# Nanobody substitutions against ribosomal protein YlxQ

Target, ribosomal protein YlxQ: MPEKNEKWHSLLGLARRAGKVVSGEETVLRAIREQKARVVIMSADASDRTKKTVNDKCNFYKVPIFEASERVTLGQAIGQPPRVLIAVTDSGFAGKLIEWLGPSTRG

Starting nanobody, numbered sequentially: EVQLVESGGGLVQPGGSLTLSCAASGFTIIPYDMAWYRQAPGKKRELVAYIGYNGATFYMKSVKGRFTISRDNAKNSVYLQMNSLRAEDTAVYYCAAQYPFSKEDYWGQGTLVTVSS

This is the structural model for those sequences.
Amino acid sequence: MPEKNEKWHSLLGLARRAGKVVSGEETVLRAIREQKARVVIMSADASDRTKKTVNDKCNFYKVPIFEASERVTLGQAIGQPPRVLIAVTDSGFAGKLIEWLGPSTRG
Amino acid sequence: EVQLVESGGGLVQPGGSLTLSCAASGFTIIPYDMAWYRQAPGKKRELVAYIGYNGATFYMKSVKGRFTISRDNAKNSVYLQMNSLRAEDTAVYYCAAQYPFSKEDYWGQGTLVTVSS
Repeated sequence: MPEKNEKWHSLLGLARRAGKVVSGEETVLRAIREQKARVVIMSADASDRTKKTVNDKCNFYKVPIFEASERVTLGQAIGQPPRVLIAVTDSGFAGKLIEWLGPSTRG
Repeated sequence: EVQLVESGGGLVQPGGSLTLSCAASGFTIIPYDMAWYRQAPGKKRELVAYIGYNGATFYMKSVKGRFTISRDNAKNSVYLQMNSLRAEDTAVYYCAAQYPFSKEDYWGQGTLVTVSS
């Protein structure tokens, strides 16, 4: 089993403890609109309507978005109830998350 | 056969510009997130720039404002425009593709960029 999923969940937890995460649909959508969101993570079990709304907003405001994990697991990663949407507001944490969620480095 | 082929690398003076190209074959890039990574001698491969299938971009701090990633889905290609080049930008640059919501990814062989007087 690849360790990729566990490590990026731990990175989300670190970002949360550093105060660099917001969660919840309205809060994340506001962070996108206000250019505070550096990367958005949406649970794979989000509804089709939510997926369309969030993807459209991220495309319009040019915010990277990844669909990954499930709402219970995302919530657990940041010490919260189930969360469909998480935004990371710090470029350093966001860059590391993109490296983990994007193409696998083999080196 | 799936391939990503980088081109456009070379020797350039500090302050100069280069455009890297990445041509994909054997698959269409349309649904893929695309990225440029680089690896300097003795260093780990690091993300330089990212462009999602939806056109969203992200740049590492040291290149933001100097480098621009773009995609041309009709030409099945991704580009990295590199301006105001510095010695520390010297590296092998790799194009990478990942299908969102899966672990399918592809890597090119790399193109060398040397920034030197």

All structures and binding effects here are computed, not measured, and may be mistaken.

## Lysine 103 to asparagine, aspartate 105 to leucine

This double mutant underperforms the starting design in silico. Lys103 only grazes target Asn5, while Asp105 hydrogen-bonds to the backbone of target Ser104. Leucine's side chain cannot make that bond, but the mutant has no reliable pose and neither substitution is isolated.

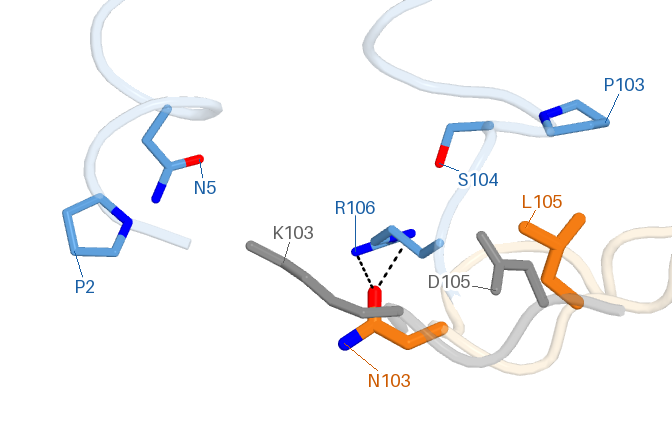
Lysine 103 to asparagine and aspartate 105 to leucine (old gray, new orange), near target Asn5, Ser104 and Arg106 (blue). Each close-up shows one of several predicted models, with close polar atoms joined by dashes; the text counts only contacts that most of the models share.

## Serine 102 to threonine

Threonine is predicted to stabilize the complex, making this mutant the current lead. Neither side chain at this CDR3 position steadily contacts the target. Neighboring Lys103 gains a hydrogen bond to the backbone of target Leu101, suggesting an indirect effect through loop shape.

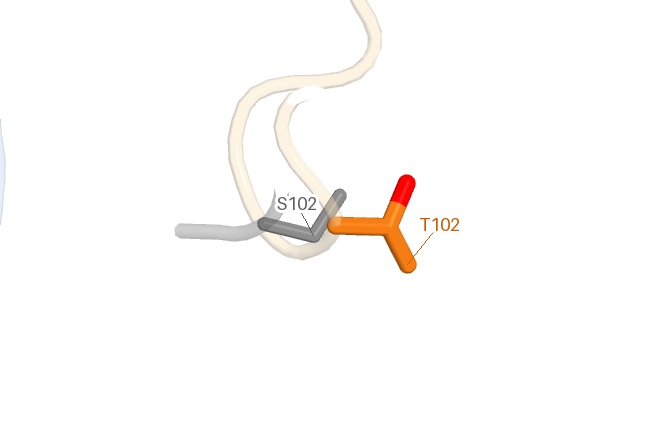
Serine 102 to threonine, with no target residue nearby.

## Asparagine 54 to serine, glycine 55 to aspartate

The calculation strongly disfavors this pair. In the current lead, Asn54 hydrogen-bonds to target Asn59 and, through its own backbone, to target Lys62, which Gly55 brushes. The mutant cannot be placed confidently; serine's shorter reach or the loss of glycine's flexibility could be responsible.

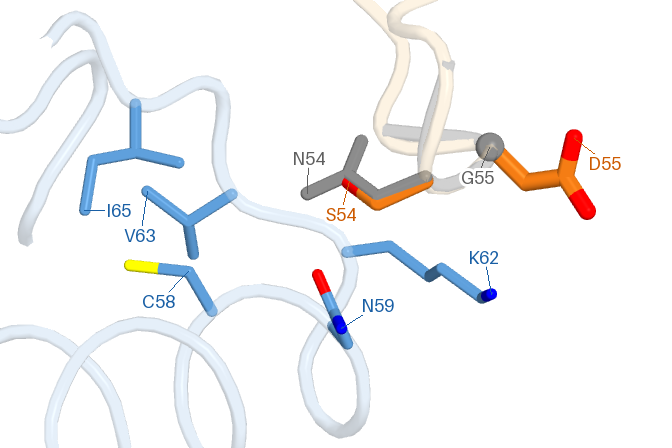
Asparagine 54 to serine and glycine 55 to aspartate, overlaid on the earlier pose near target Asn59 and Lys62.

## Aspartate 105 to serine

Serine leaves predicted binding about unchanged and is not kept. It gives up a salt bridge with target Arg106, but still bonds to the backbone of target Ser104 and now meets target Pro103. Gains and losses elsewhere, mostly around that proline, may balance.

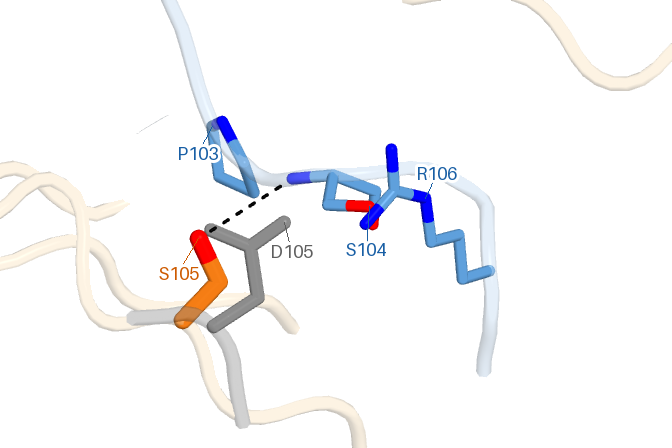
Aspartate 105 to serine, beside target Pro103, Ser104 and Arg106.

## Proline 31 to asparagine

This mutant outperforms the current lead in silico and replaces it. Neither residue makes lasting contact with the target, so the contacts do not explain the gain from this CDR1 substitution.

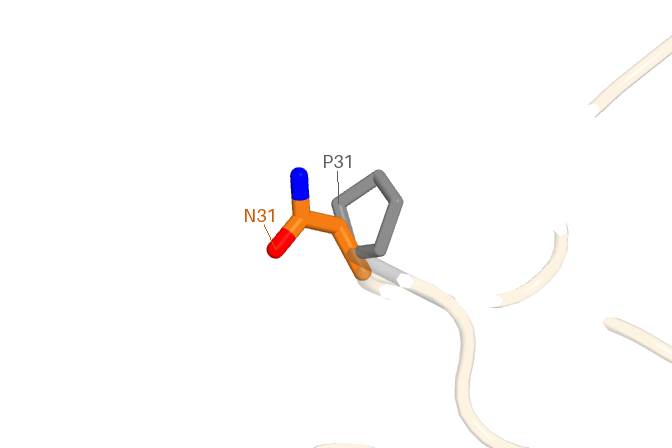
Proline 31 to asparagine, with no target residue in range.

## Tyrosine 50 to leucine

The leucine mutant is expected to be a much weaker binder. Tyr50, in CDR2, rests against a hydrophobic patch of target Pro64, Phe66, Ile98 and Pro103. Leucine yields no dependable pose, suggesting that hydrophobicity alone cannot replace the broad, flat ring.

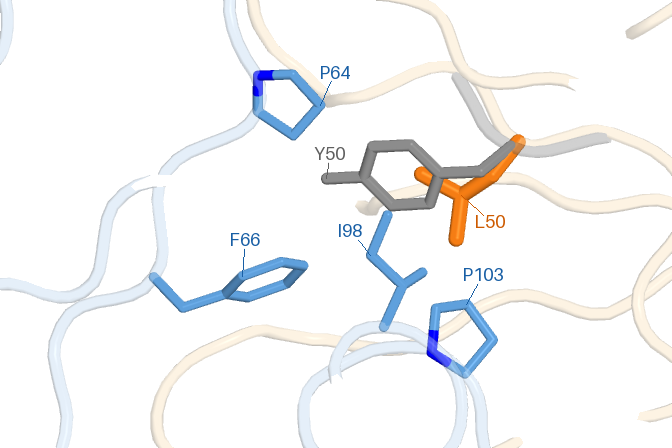
Tyrosine 50 to leucine, overlaid on the earlier pose against target Pro64, Phe66, Ile98 and Pro103.

## Tyrosine 53 to histidine, asparagine 54 to aspartate

Together these are predicted to destabilize the complex severely. Tyr53 only skims target Asn55, whereas Asn54 bonds to target Asn59 and Lys62. Aspartate trades a hydrogen-bond donor for negative charge, a plausible cost, though histidine may contribute and the mutant's placement is uncertain.

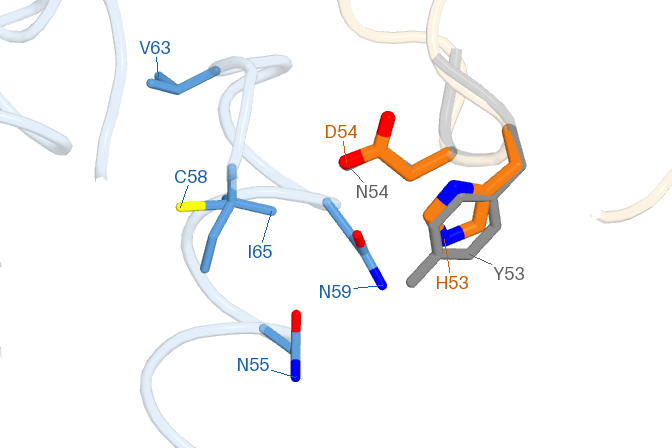
Tyrosine 53 to histidine and asparagine 54 to aspartate, overlaid on the earlier pose near target Asn55 and Asn59.

## Asparagine 54 to tyrosine, alanine 96 to leucine

This mutant greatly underperforms in silico. Both side chains grow: one at the hydrogen bond to target Asn59, the other where Ala96 lightly meets target Pro103. Either could crowd the interface, but no trustworthy pose emerges to show it.

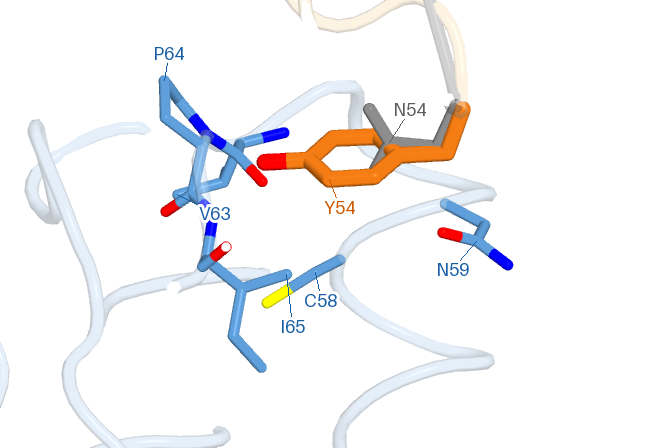
Asparagine 54 to tyrosine, overlaid on the earlier pose near target Cys58, Asn59 and Val63.

## Tyrosine 50 to tryptophan, phenylalanine 58 to valine

The pair is heavily disfavored by the calculation. Trp50 retains target Pro64, Phe66 and Ile98 but loses Pro103. Phe58 spans the target helix at Ser91, Ala94, Gly95 and Ile98, whereas valine reaches only Ile98. Lost helix coverage probably matters, although the two effects cannot be separated.

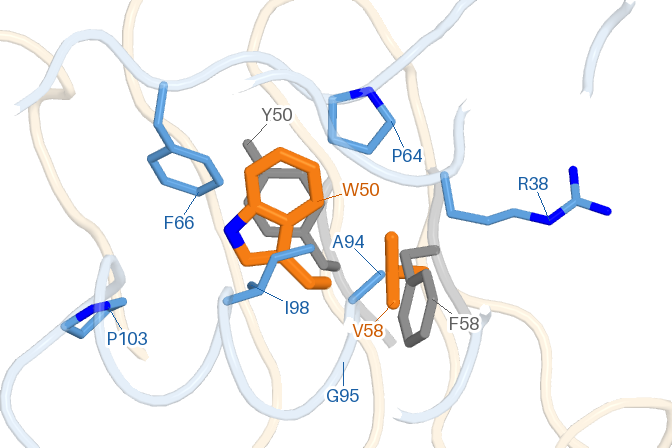
Tyrosine 50 to tryptophan and phenylalanine 58 to valine, against target Pro64, Phe66, Gly95 and Ile98.

## Tyrosine 50 to valine

Valine is predicted to destabilize the complex greatly. No convincing bound arrangement remains, perhaps because this short, branched side chain cannot bridge target Pro64, Phe66, Ile98 and Pro103 as tyrosine does.

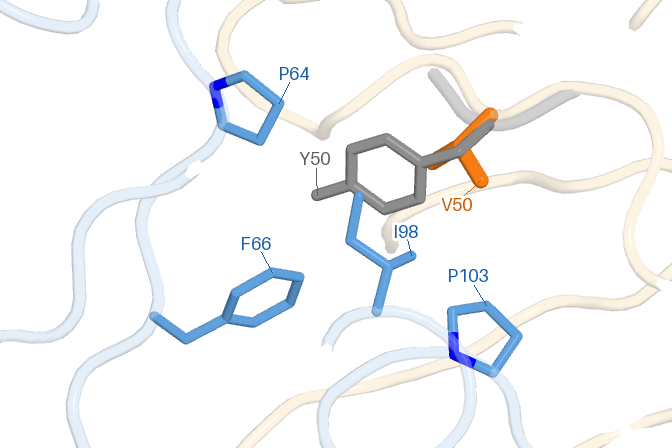
Tyrosine 50 to valine, overlaid on the earlier pose against target Pro64, Phe66, Ile98 and Pro103.

## Methionine 34 to leucine, tyrosine 50 to asparagine

A far weaker binder is expected from this pair. Met34 has only marginal contact with target Pro103, and the mutant's pose is unresolved. Small, polar asparagine seems poorly suited to Tyr50's hydrophobic surroundings, though leucine could add to the loss.

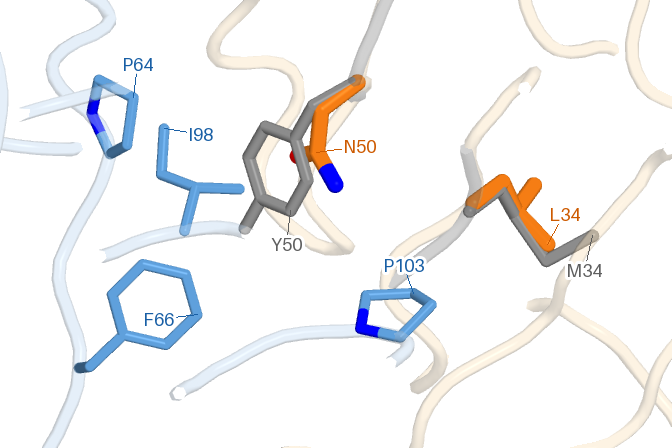
Methionine 34 to leucine and tyrosine 50 to asparagine, overlaid on the earlier pose near target Phe66 and Pro103.

## Tyrosine 50 to arginine

Arginine underperforms by a wide margin in silico. The mutant finds no secure pose, plausibly because burying a flexible, charged side chain against target Phe66 and Ile98 is costly.

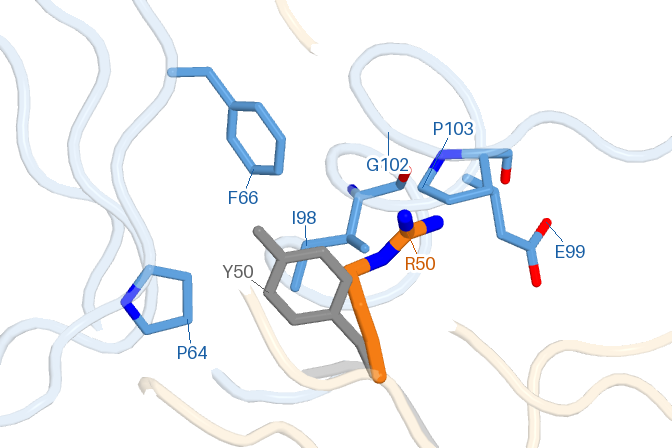
Tyrosine 50 to arginine, overlaid on the earlier pose near target Phe66, Ile98 and Glu99.

## Phenylalanine 58 to tyrosine, aspartate 105 to glutamine

The calculation rates this mutant level with the current lead, which stays. Tyr58 keeps target Gly95 and Ile98 but loses Ser91 and Ala94. Gln105 lies against target Pro103 and Ser104 and, like aspartate, hydrogen-bonds to the latter. The substitutions may each be neutral or may offset one another.

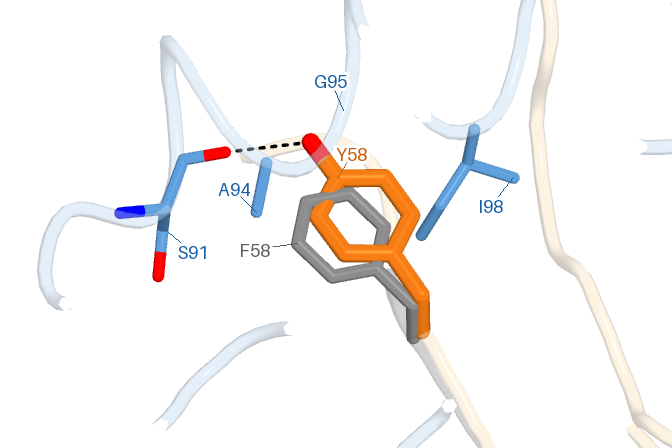
Phenylalanine 58 to tyrosine, beside target Ser91, Ala94, Gly95 and Ile98.

## Tyrosine 50 to arginine, threonine 57 to aspartate

These substitutions are strongly disfavored by the calculation. Thr57 sits at the fringe of target Lys62 and Pro64, and the mutant cannot be positioned reliably. Arginine alone already incurs a large penalty at the hydrophobic patch, and aspartate does not rescue it.

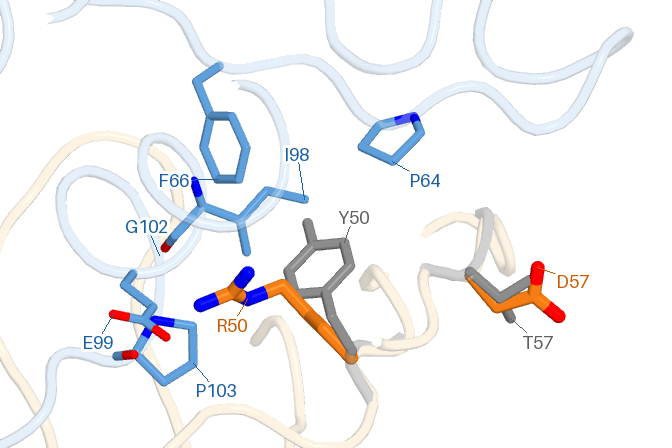
Tyrosine 50 to arginine and threonine 57 to aspartate, overlaid on the earlier pose near target Pro64, Phe66 and Ile98.

## Aspartate 33 to asparagine, aspartate 105 to serine

This mutant is expected to be a stronger binder and becomes the current lead. Direct contacts loosen, at position 33 with target Pro103 and at 105 with target Ser104. Meanwhile binder Met60, Gln98 and Trp107 gain contacts with target Gly95, Leu101 and Pro103, respectively. Serine alone is neutral in an earlier background, so the benefit may come from Asn33 or the combination.

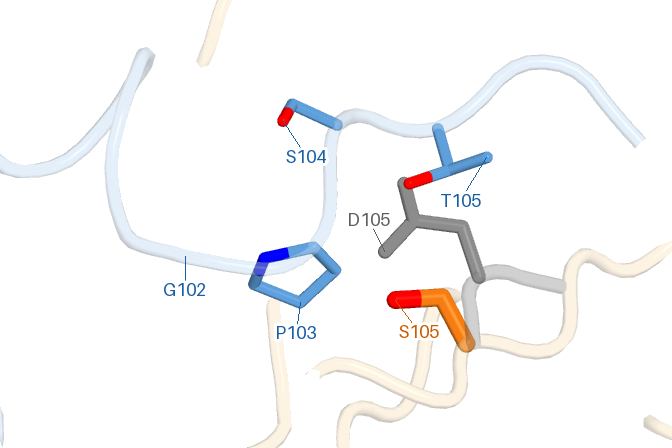
Aspartate 105 to serine, near target Gly102, Pro103, Ser104 and Thr105.

## Tyrosine 99 to lysine, proline 100 to lysine

The calculation favors this pair, and both lysines are carried forward. Neither position holds a steady target contact before or after. However, binder Phe101 now reaches target Met42 and Phe66, and binder Tyr53 meets target Ile65, suggesting that CDR3 settles differently.

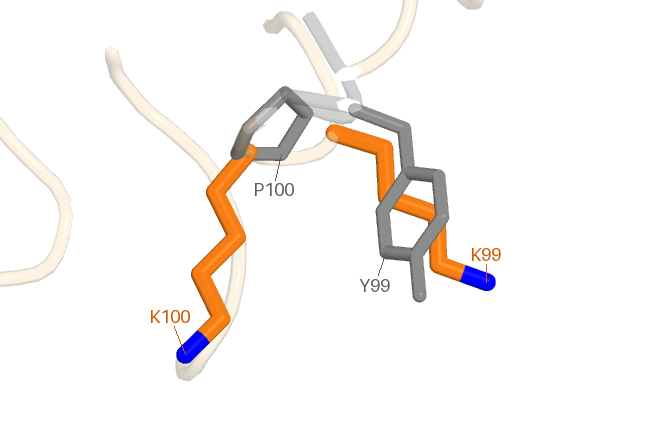
Tyrosine 99 to lysine and proline 100 to lysine, with no target residue nearby.

## Alanine 56 to valine

Valine is predicted to destabilize the complex sharply. Like alanine, it contacts target Lys62, Val63 and Pro64, but binder Asn54 loses its hydrogen bonds to target Lys62 and Val63, and binder Tyr53 leaves target Ile65. The extra bulk probably displaces CDR2.

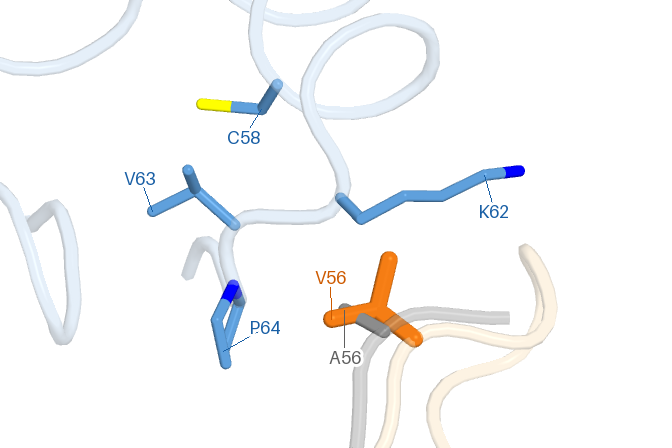
Alanine 56 to valine, against target Cys58, Lys62, Val63 and Pro64.

## Asparagine 54 to aspartate, phenylalanine 58 to serine

In silico, this mutant falls far below the current lead. Asp54 still touches target Asn59 but loses asparagine's hydrogen bonds to target Cys58, Asn59, Lys62 and Val63. Ser58 keeps only a glancing contact with target Ile98. Either loss could be substantial.

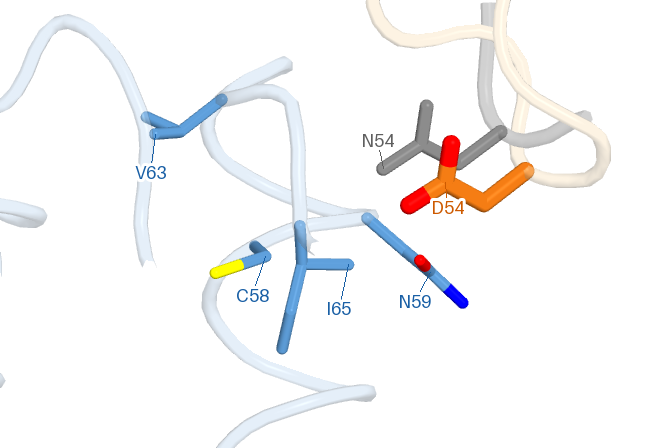
Asparagine 54 to aspartate, near target Cys58, Asn59, Val63 and Ile65.

## The resulting design

The best design carries proline 31 to asparagine, aspartate 33 to asparagine, tyrosine 99 to lysine, proline 100 to lysine, serine 102 to threonine and aspartate 105 to serine. It far outperforms the start in silico, with a confidently predicted interface.

Final sequence: EVQLVESGGGLVQPGGSLTLSCAASGFTIINYNMAWYRQAPGKKRELVAYIGYNGATFYMKSVKGRFTISRDNAKNSVYLQMNSLRAEDTAVYYCAAQKKFTKESYWGQGTLVTVSS

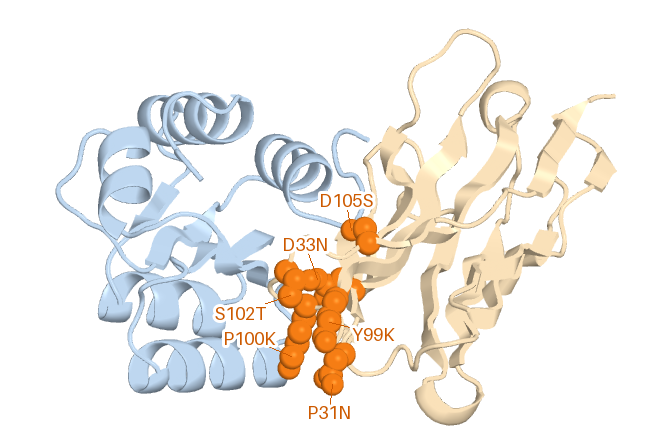
The final complex, with the target pale blue, the binder pale orange and substituted side chains as orange spheres.

The predictions favor an interface anchored by CDR2. They prefer tyrosine at binder position 50 against target Pro64, Phe66 and Ile98, and an aromatic ring at 58 along the helix bearing target Gly95. Binder position 54 appears to need asparagine's neutral, hydrogen-bonding amide, and 56 a side chain as small as alanine.

Around this core, the modelled binder uses Leu47 against target Ile98 and Glu99, Phe101 on the strands bearing target Met42 and Phe66, and Gln98 and Trp107 on the loop around target Pro103. The favored substitutions lie in CDR1 and CDR3, seem to act indirectly, and together make the binder more positive, though charge is never isolated as the cause. The predictions argue against aliphatic or charged replacements for Tyr50 and extra bulk at 56 and, from paired substitutions only, against replacing Asn54 or shrinking Phe58.